# Substitutions in a minibinder against a TNase-like protein

The target was a TNase-like domain-containing protein from Alphaproteobacteria, possibly a single domain of it.

Target sequence: MFARHIMAICASMMIAPSAWAEEEKLPGPIPARVIRVVDGDTVTVRARIWLGQDVETSVRLSGIDTPEKRGKCEAERQAALQAEAFTAARAAPDSLVFLHDVIADKYGKRVVARILSAQGEDLGRALIAARLARPYDGGHKDGWCGN

Starting binder, 76 residues: PREVTFEEAVELVRESSGTFLARIDKDGKTKFYVLKSVDKMIDLLEKNEDGDIEVLDEVKNSNGKITFLNFHVEKQ

This is the structural model for those sequences.
């Protein structure tokens, strides 16, 4: 009599290593077609990331802070509309742009990158020069309302 | 940014299509405009003819047509 049983401890398939996740950085240039401008610092693109592989993603411009369309004062809301129009003039739908220094957003919903126009203009730097954005390194944010 | 006369600014607008931005500063107060009409942009420039006008930047399409103009007007 030998109704002994097997312990099938399945070799749990090696868990997909999460080590590839959040710290991946792509230096670019990554060519992309603009789908739409979301606001002054955010553009949705179709990026060619690999041989024949395209990804649709939202790109937040790295290193800048722009006024918010839902800001508390009219000056901020109007400046946000100007920042959006400024970006739209340089990243029109179906135009070609180039992504540089691409990192994933912390929770993977979008990426953070520099965007260069087809003429080589860095959109974040252009927004700062037009006073429609400020440099931002993740620290304190000044307001846009002037008080 | 380049300074322009009122007449030069109006001519640039008439040669353009697309989007016009204006930032108008007077007495420490700023008003922002986003306009898509040549006639409305010229009207805004006329109402502020006494100000110092700068073109902050412009964008042209592949045919050389101006499709974006960004103005700053400083009033006394």
């Amino acid at each position: 009599m030998f109704a002994r049983h097997i312990m099938a401890i399945c070799a749990s398939m090696m868990i997909a290593p999460s080590a590839w996740a959040e710290e991946e950085k792509l230096p670019g240039p990554i060519p992309a077609r603009v789908i739409r401008v979301v606001d002054g610092d955010t553009v949705t693109v179709r990026a060619r990331i690999w041989l024949g592989q395209d990804v649709e993603t939202s790109v937040r411009l790295s290193g800048i802070d722009t006024p918010e369309k839902r800001g508390k004062c009219e000056a901020e809301r109007q400046a946000a509309l100007q920042a959006e129009a400024f970006t739209a003039a340089r990243a029109a739908p179906d135009s070609l742009v180039f992504l540089h220094d691409v990192i994933a957003d912390k929770y993977g919903k979008r990426v953070v990158a520099r965007i260069l126009s087809a003429q080589g203009e860095d959109l974040g730097r252009a927004l700062i020069a037009a006073r429609l954005a400020r440099p931002y390194d993740g620290g304190h944010k000044d307001g846009w309302c002037g008080n | 940014p380049r300074e322009v006369t009122f007449e030069e600014a109006v001519e640039l607008v008439r040669e353009s299509s697309g989007t016009f931005l204006a930032r108008i500063d007077k007495d420490g107060k700023t008003k922002f405009y986003v306009l898509k009409s040549v006639d409305k942009m010229i009207d805004l420039l006329e109402k502020n003819e006494d100000g110092d006008i700068e073109v902050l930047d412009e964008v042209k399409n592949s045919n050389g047509k101006i499709t974006f103009l960004n103005f700053h007007v400083e009033k006394q």

Every structure and binding outcome described here was computed, and none was measured in an experiment.

## F68H

F68H made the binder a much poorer predicted partner than the starting design, which served as the first reference. F68, on the binder's fourth strand, had rested against target F86 and A89, a nonpolar patch on a helix. With histidine there, the complex could not be modelled with confidence. Histidine keeps a flat ring but is smaller and more polar, so it was probably a poor cover for that patch.

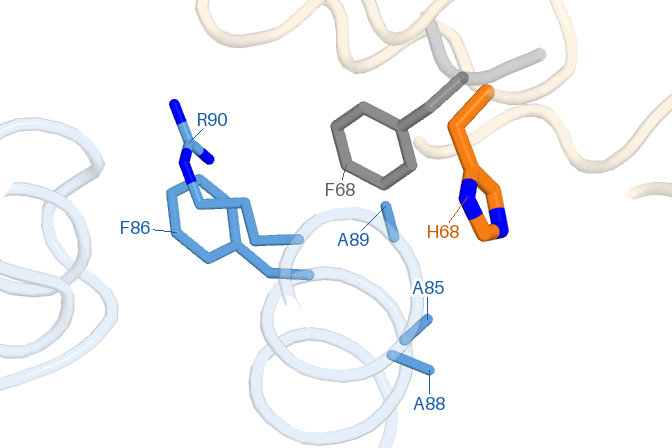
F68H near target F86, A89 and R90, with the old side chain in gray, the new one in orange and target residues in blue. Here and below, any dashes link polar atoms that lie close in one sampled model; the discussion ignores those that don't recur across predictions.

## D25E

With D25E, computed binding went up. The position lies on the binder's first strand, and neither aspartate nor glutamate made a persistent contact with the target. The substitution kept the negative charge and added one methylene group. Glutamate generally suits a strand better than aspartate does, but the contacts did not explain the gain. This variant became the reference.

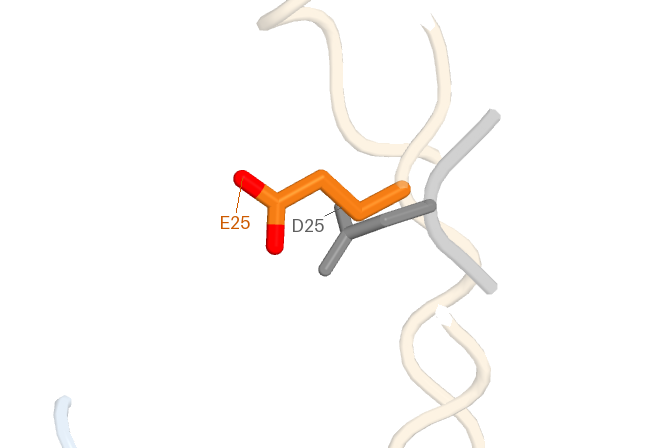
D25E, with no target residue near enough to be drawn.

## F68R

The modelled interaction got far weaker with F68R. The phenyl ring that had lain against target F86 and A89 gave way to a flexible, positively charged side chain, and no reliable binding arrangement emerged. That patch offers nothing to balance a charge, and target R90 is close by, so arginine was plausibly both a poor fit and electrostatically unwelcome.

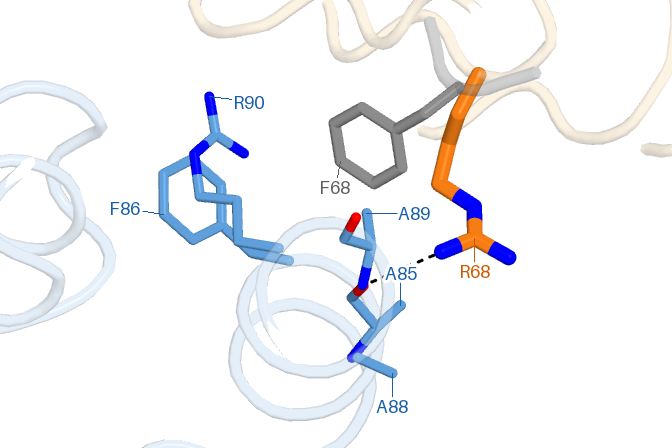
F68R beside target A85, F86, A89 and R90.

## F32W+F68Y

F32W+F68Y was predicted to be very harmful. In the reference, F32 on the binder's second strand lay across target Q78, A79 and Q82, while F68 covered target F86 and A89. The variant had no dependable placement on the target. Both substitutions kept an aromatic ring, but tryptophan added considerable bulk and tyrosine added a hydroxyl beside a nonpolar surface. Either could have disturbed the fit, and their effects could not be separated.

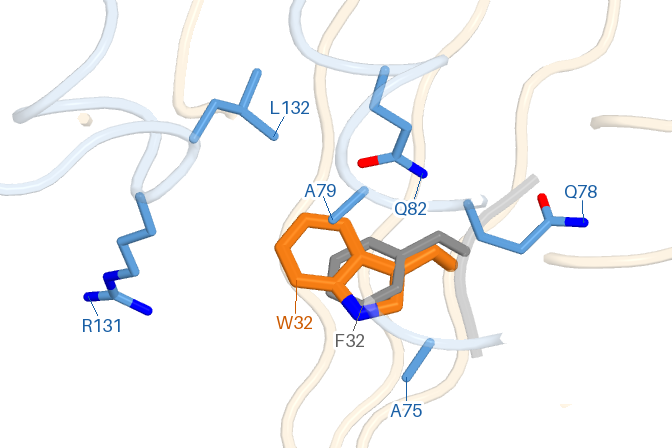
The F32W substitution of this pair, with target Q78, A79, Q82 and R131.

## L21F

Predicted binding was much weaker with L21F. Leucine on the binder's first strand had leaned against target Q82, and with phenylalanine the prediction no longer settled on a trustworthy complex. Both residues are hydrophobic, which suggests that shape mattered here. A rigid ring may not have fitted where the branched leucine did.

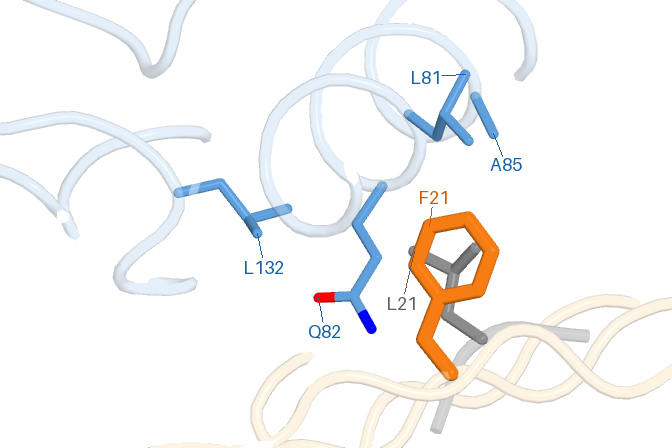
L21F among target L81, Q82, A85 and L132.

## R23E

R23E gave a poorer predicted binder. In the reference, R23 on the binder's first strand hydrogen-bonded to the backbone of target A130 and R131 and lay against R131, despite their shared positive charge. Glutamate made no lasting contact with the target. The backbone hydrogen bonds from binder A22 and Y33 to target Q82 also disappeared, as did the contact between binder F32 and target A79, although binder F68 newly reached target A85.

Reversing the charge might look attractive next to a target arginine. However, glutamate cannot donate hydrogen bonds to backbone carbonyls, and losing those bonds and the arginine's reach apparently outweighed any relief from repulsion.

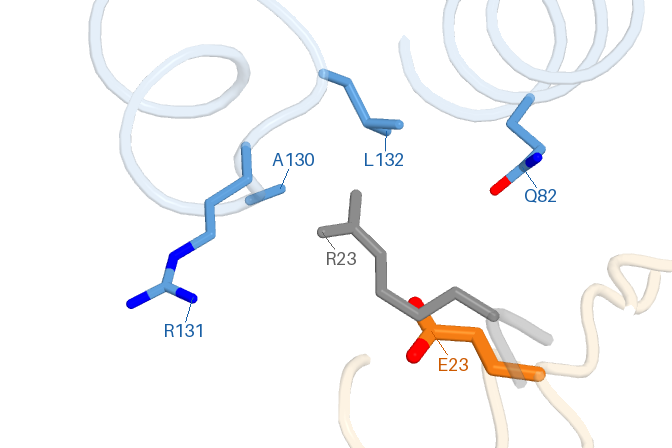
R23E with target Q82, A130, R131 and L132.

## L21M+V34S

Computed binding dropped steeply for L21M+V34S. Binder L21 had touched target Q82, and V34, on the second strand, had sat against target L81 and Q82. The variant's position on the target was too uncertain to assign new contacts. Methionine is more flexible than leucine, and serine is smaller and more polar than valine, so the pair may have loosened the nonpolar fit against this helix. Neither substitution could be blamed individually.

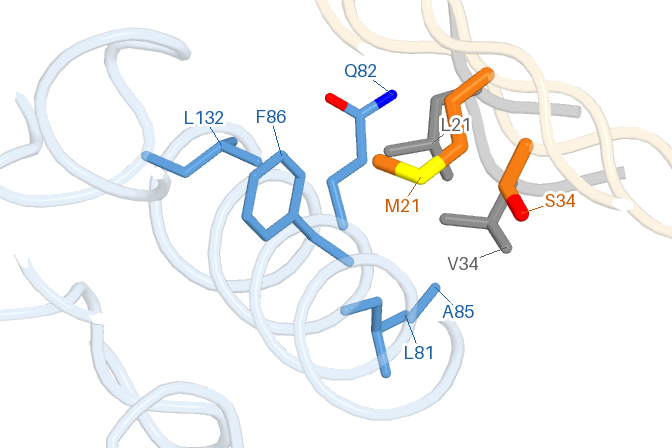
L21M+V34S beside target L81, Q82, A85 and F86.

## R23N

R23N was predicted to be harmful. Asparagine gave up the arginine's contacts with target A130 and R131 and formed a hydrogen bond to target Q82 instead, while binder F68 gained a contact with target A85. The short amide could still find a polar partner, but it was probably unable to span the distance to the loop carrying R131. The new contacts did not appear to make up for the old ones.

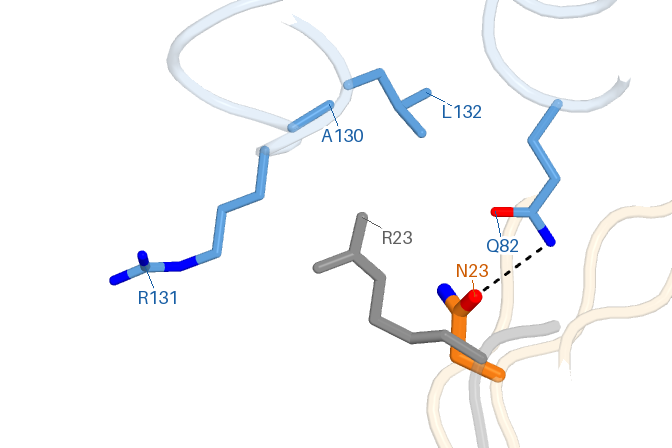
R23N near target Q82, A130 and R131.

## L21Q+V34M

L21Q+V34M left the modelled interaction far weaker. The binder's leucine and valine had together supplied nonpolar surface against target L81 and Q82, and no credible docking was found once they were replaced. Glutamine introduced a polar amide, and methionine put a long, flexible chain in place of a compact one that favors strands. The result was consistent with a need for branched aliphatic residues here, though it did not isolate the role of V34.

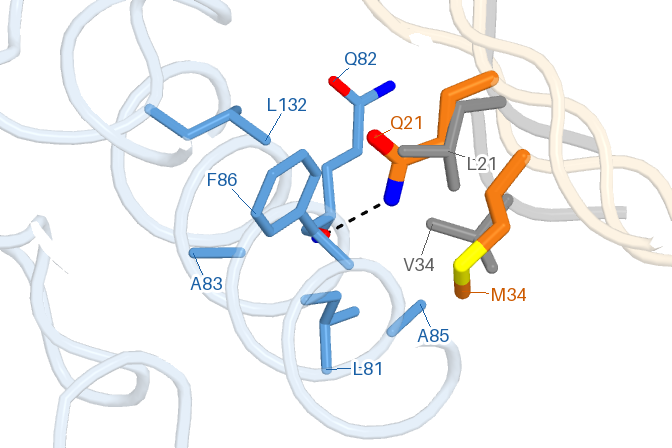
L21Q+V34M with target L81, Q82, A85 and L132.

## T19V+A22G

T19V+A22G produced a better predicted binder. Both positions lie on the binder's first strand. Valine only grazed target A85, as threonine had, and glycine kept the backbone hydrogen bond that alanine had made to target Q82, a bond that needs no side chain on the binder.

The unchanged contacts left the improvement unexplained. Valine might have steadied the strand, or losing the alanine methyl might have eased the fit, but neither substitution was tested alone. Both were carried forward with D25E in the new reference.

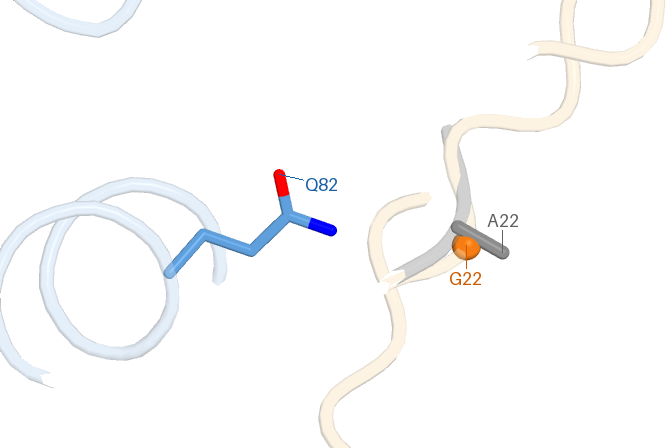
The A22G substitution of this pair, next to target Q82.

## F68M

With F68M, predicted binding fell sharply. Methionine still lay against target F86 and A89, the same partners that the binder's phenylalanine had, so the identity of the contacts did not account for the loss. A likely reason is that a thin, flexible chain covers this patch less well than a broad, rigid ring. Together with the histidine and arginine variants, this suggested that the site needed both an aromatic shape and a nonpolar character.

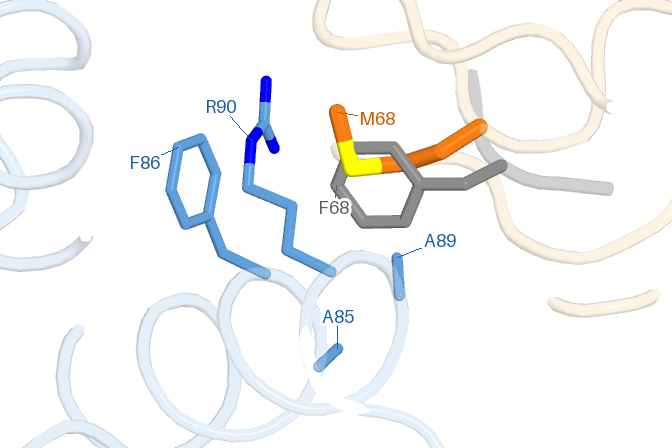
F68M facing target A85, F86, A89 and R90.

## V59Q

V59Q was a far poorer predicted binder than the reference. Valine on the binder's third strand had rested against target R90, and glutamine remained in contact with it, so no lost partner explained the decline. The aliphatic stem of an arginine can serve as a hydrophobic surface, which a compact valine may have matched better than a long, polar glutamine. The substitution might also have unsettled the nearby salt bridge between binder D57 and target R90.

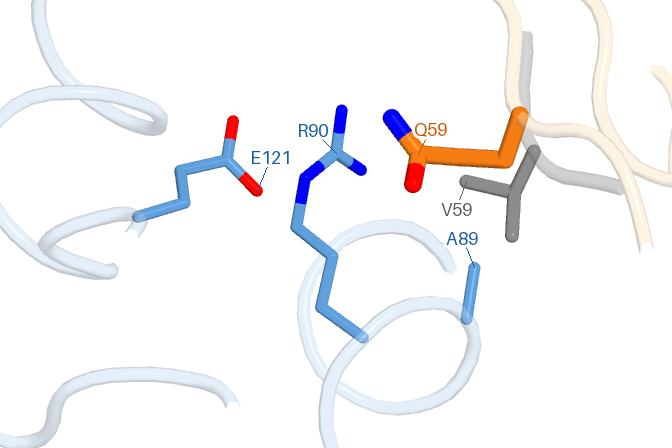
V59Q with target A89, R90 and E121.

## R23G

Computed binding went down a long way with R23G. Removing the binder's side chain took away the group that had lain along target R131 and bonded to the backbone of A130 and R131, and the complex became too uncertain to interpret. Glycine here also followed the glycine now at position 22. Consecutive glycines could have made the first strand too flexible, adding to the cost of the missing contacts.

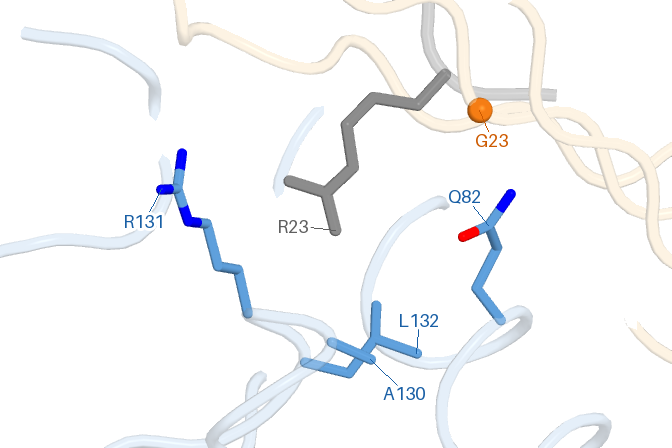
R23G opposite target Q82, A130, R131 and L132.

## R23K+F32Y

Predicted binding was weaker for R23K+F32Y. Lysine kept a positive charge near target R131 but lost the arginine's close contact with it and the hydrogen bonds to the target backbone. Tyrosine at binder position 32 preserved the phenylalanine's contacts with target Q78, A79 and Q82. The visible losses were thus at position 23, where lysine seemed to retain the repulsion without the compensation, although an effect of the tyrosine could not be excluded.

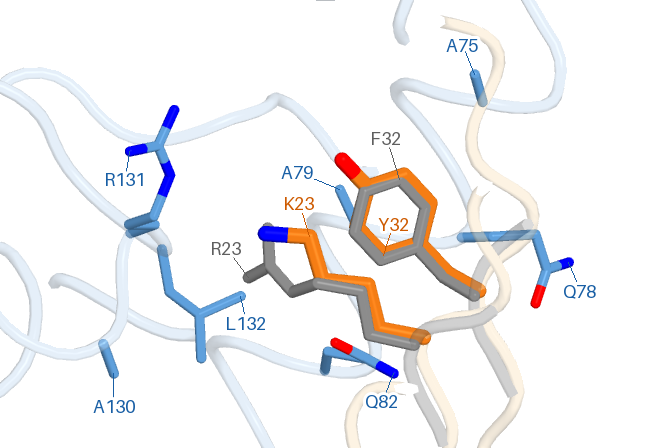
R23K+F32Y with target Q78, A79, Q82, A130 and R131.

## R23V

R23V was predicted to be severely harmful, and it yielded no convincing model of the complex. Valine is well suited to a strand, but it is short and has no side-chain donor to replace the binder arginine's hydrogen bonds to target A130 and R131. Strand preference alone therefore seemed insufficient. Every replacement at this position pointed toward the value of arginine's length and guanidinium group.

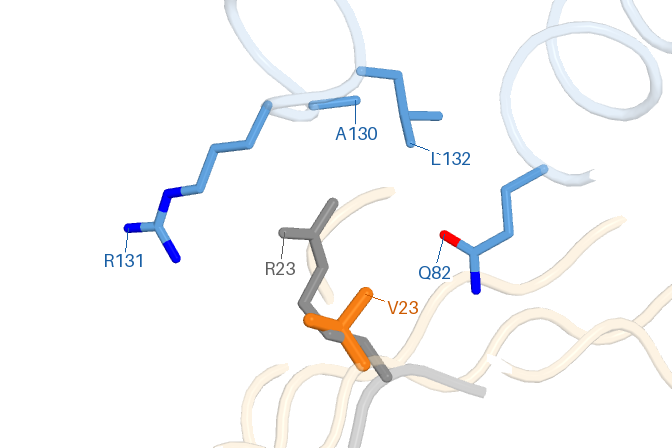
R23V near target A130, R131 and L132.

## F32R

The modelled interaction got stronger with F32R. Arginine on the binder's second strand kept the phenylalanine's contacts with target Q78, A79 and Q82 and added a hydrogen bond to Q82. This stretch of helix is largely polar, and arginine probably suited it by laying its aliphatic stem along the surface while offering a donor to the glutamine. An aromatic ring was evidently dispensable here, and the variant became the reference.

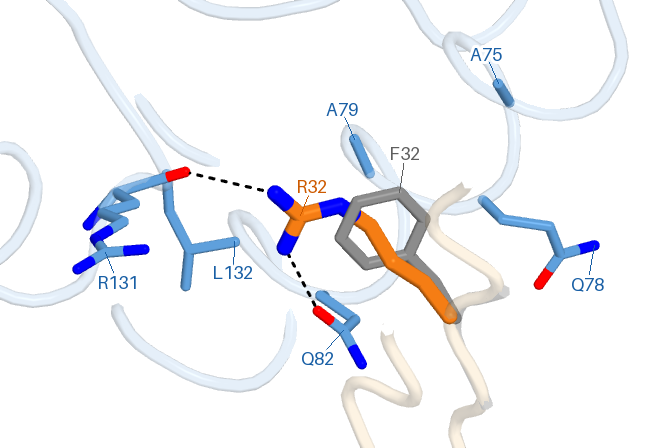
F32R against target A75, Q78, A79 and Q82.

## The resulting design and what the predictions favor

The best design overall was T19V+A22G+D25E+F32R. Its predicted binding was far stronger than that of the starting binder, and its interface was modelled with confidence.

Final sequence: PREVTFEEAVELVRESSGVFLGRIEKDGKTKRYVLKSVDKMIDLLEKNEDGDIEVLDEVKNSNGKITFLNFHVEKQ

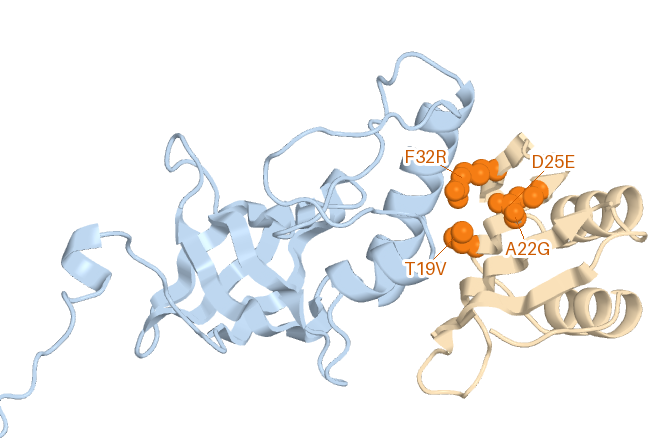
The whole final complex, with the target in pale blue, the binder in pale orange and side chains that differ from the start as orange spheres.

The predictions favored a binder that laid its strands against the target helix running through Q78 to R90. Target Q82 was the hub, hydrogen-bonding with the backbone of binder G22 and Y33 and with R32, and touching L21 and V34. Position 32 did best with a long side chain able to donate a hydrogen bond. Leucine at 21 and valine at 34 were preferred, although the evidence for V34 came only from paired substitutions.

Farther along the helix, target F86 and A89 called for phenylalanine at binder position 68. Target R90 was best met by a compact, nonpolar valine at 59, alongside the salt bridge from D57, which was never varied. Arginine was favored at binder position 23 despite the neighboring charge of target R131. Only that proximity persisted in the final model, so its backbone hydrogen bonds remain a tentative explanation. Binder V19, G22 and E25 were worth keeping, though their contacts did not reveal why.

The predictions argued against polar, charged or flexible replacements for binder F68, a bulky ring at 21, glutamine at 59, and shortening or reversing the charge of R23.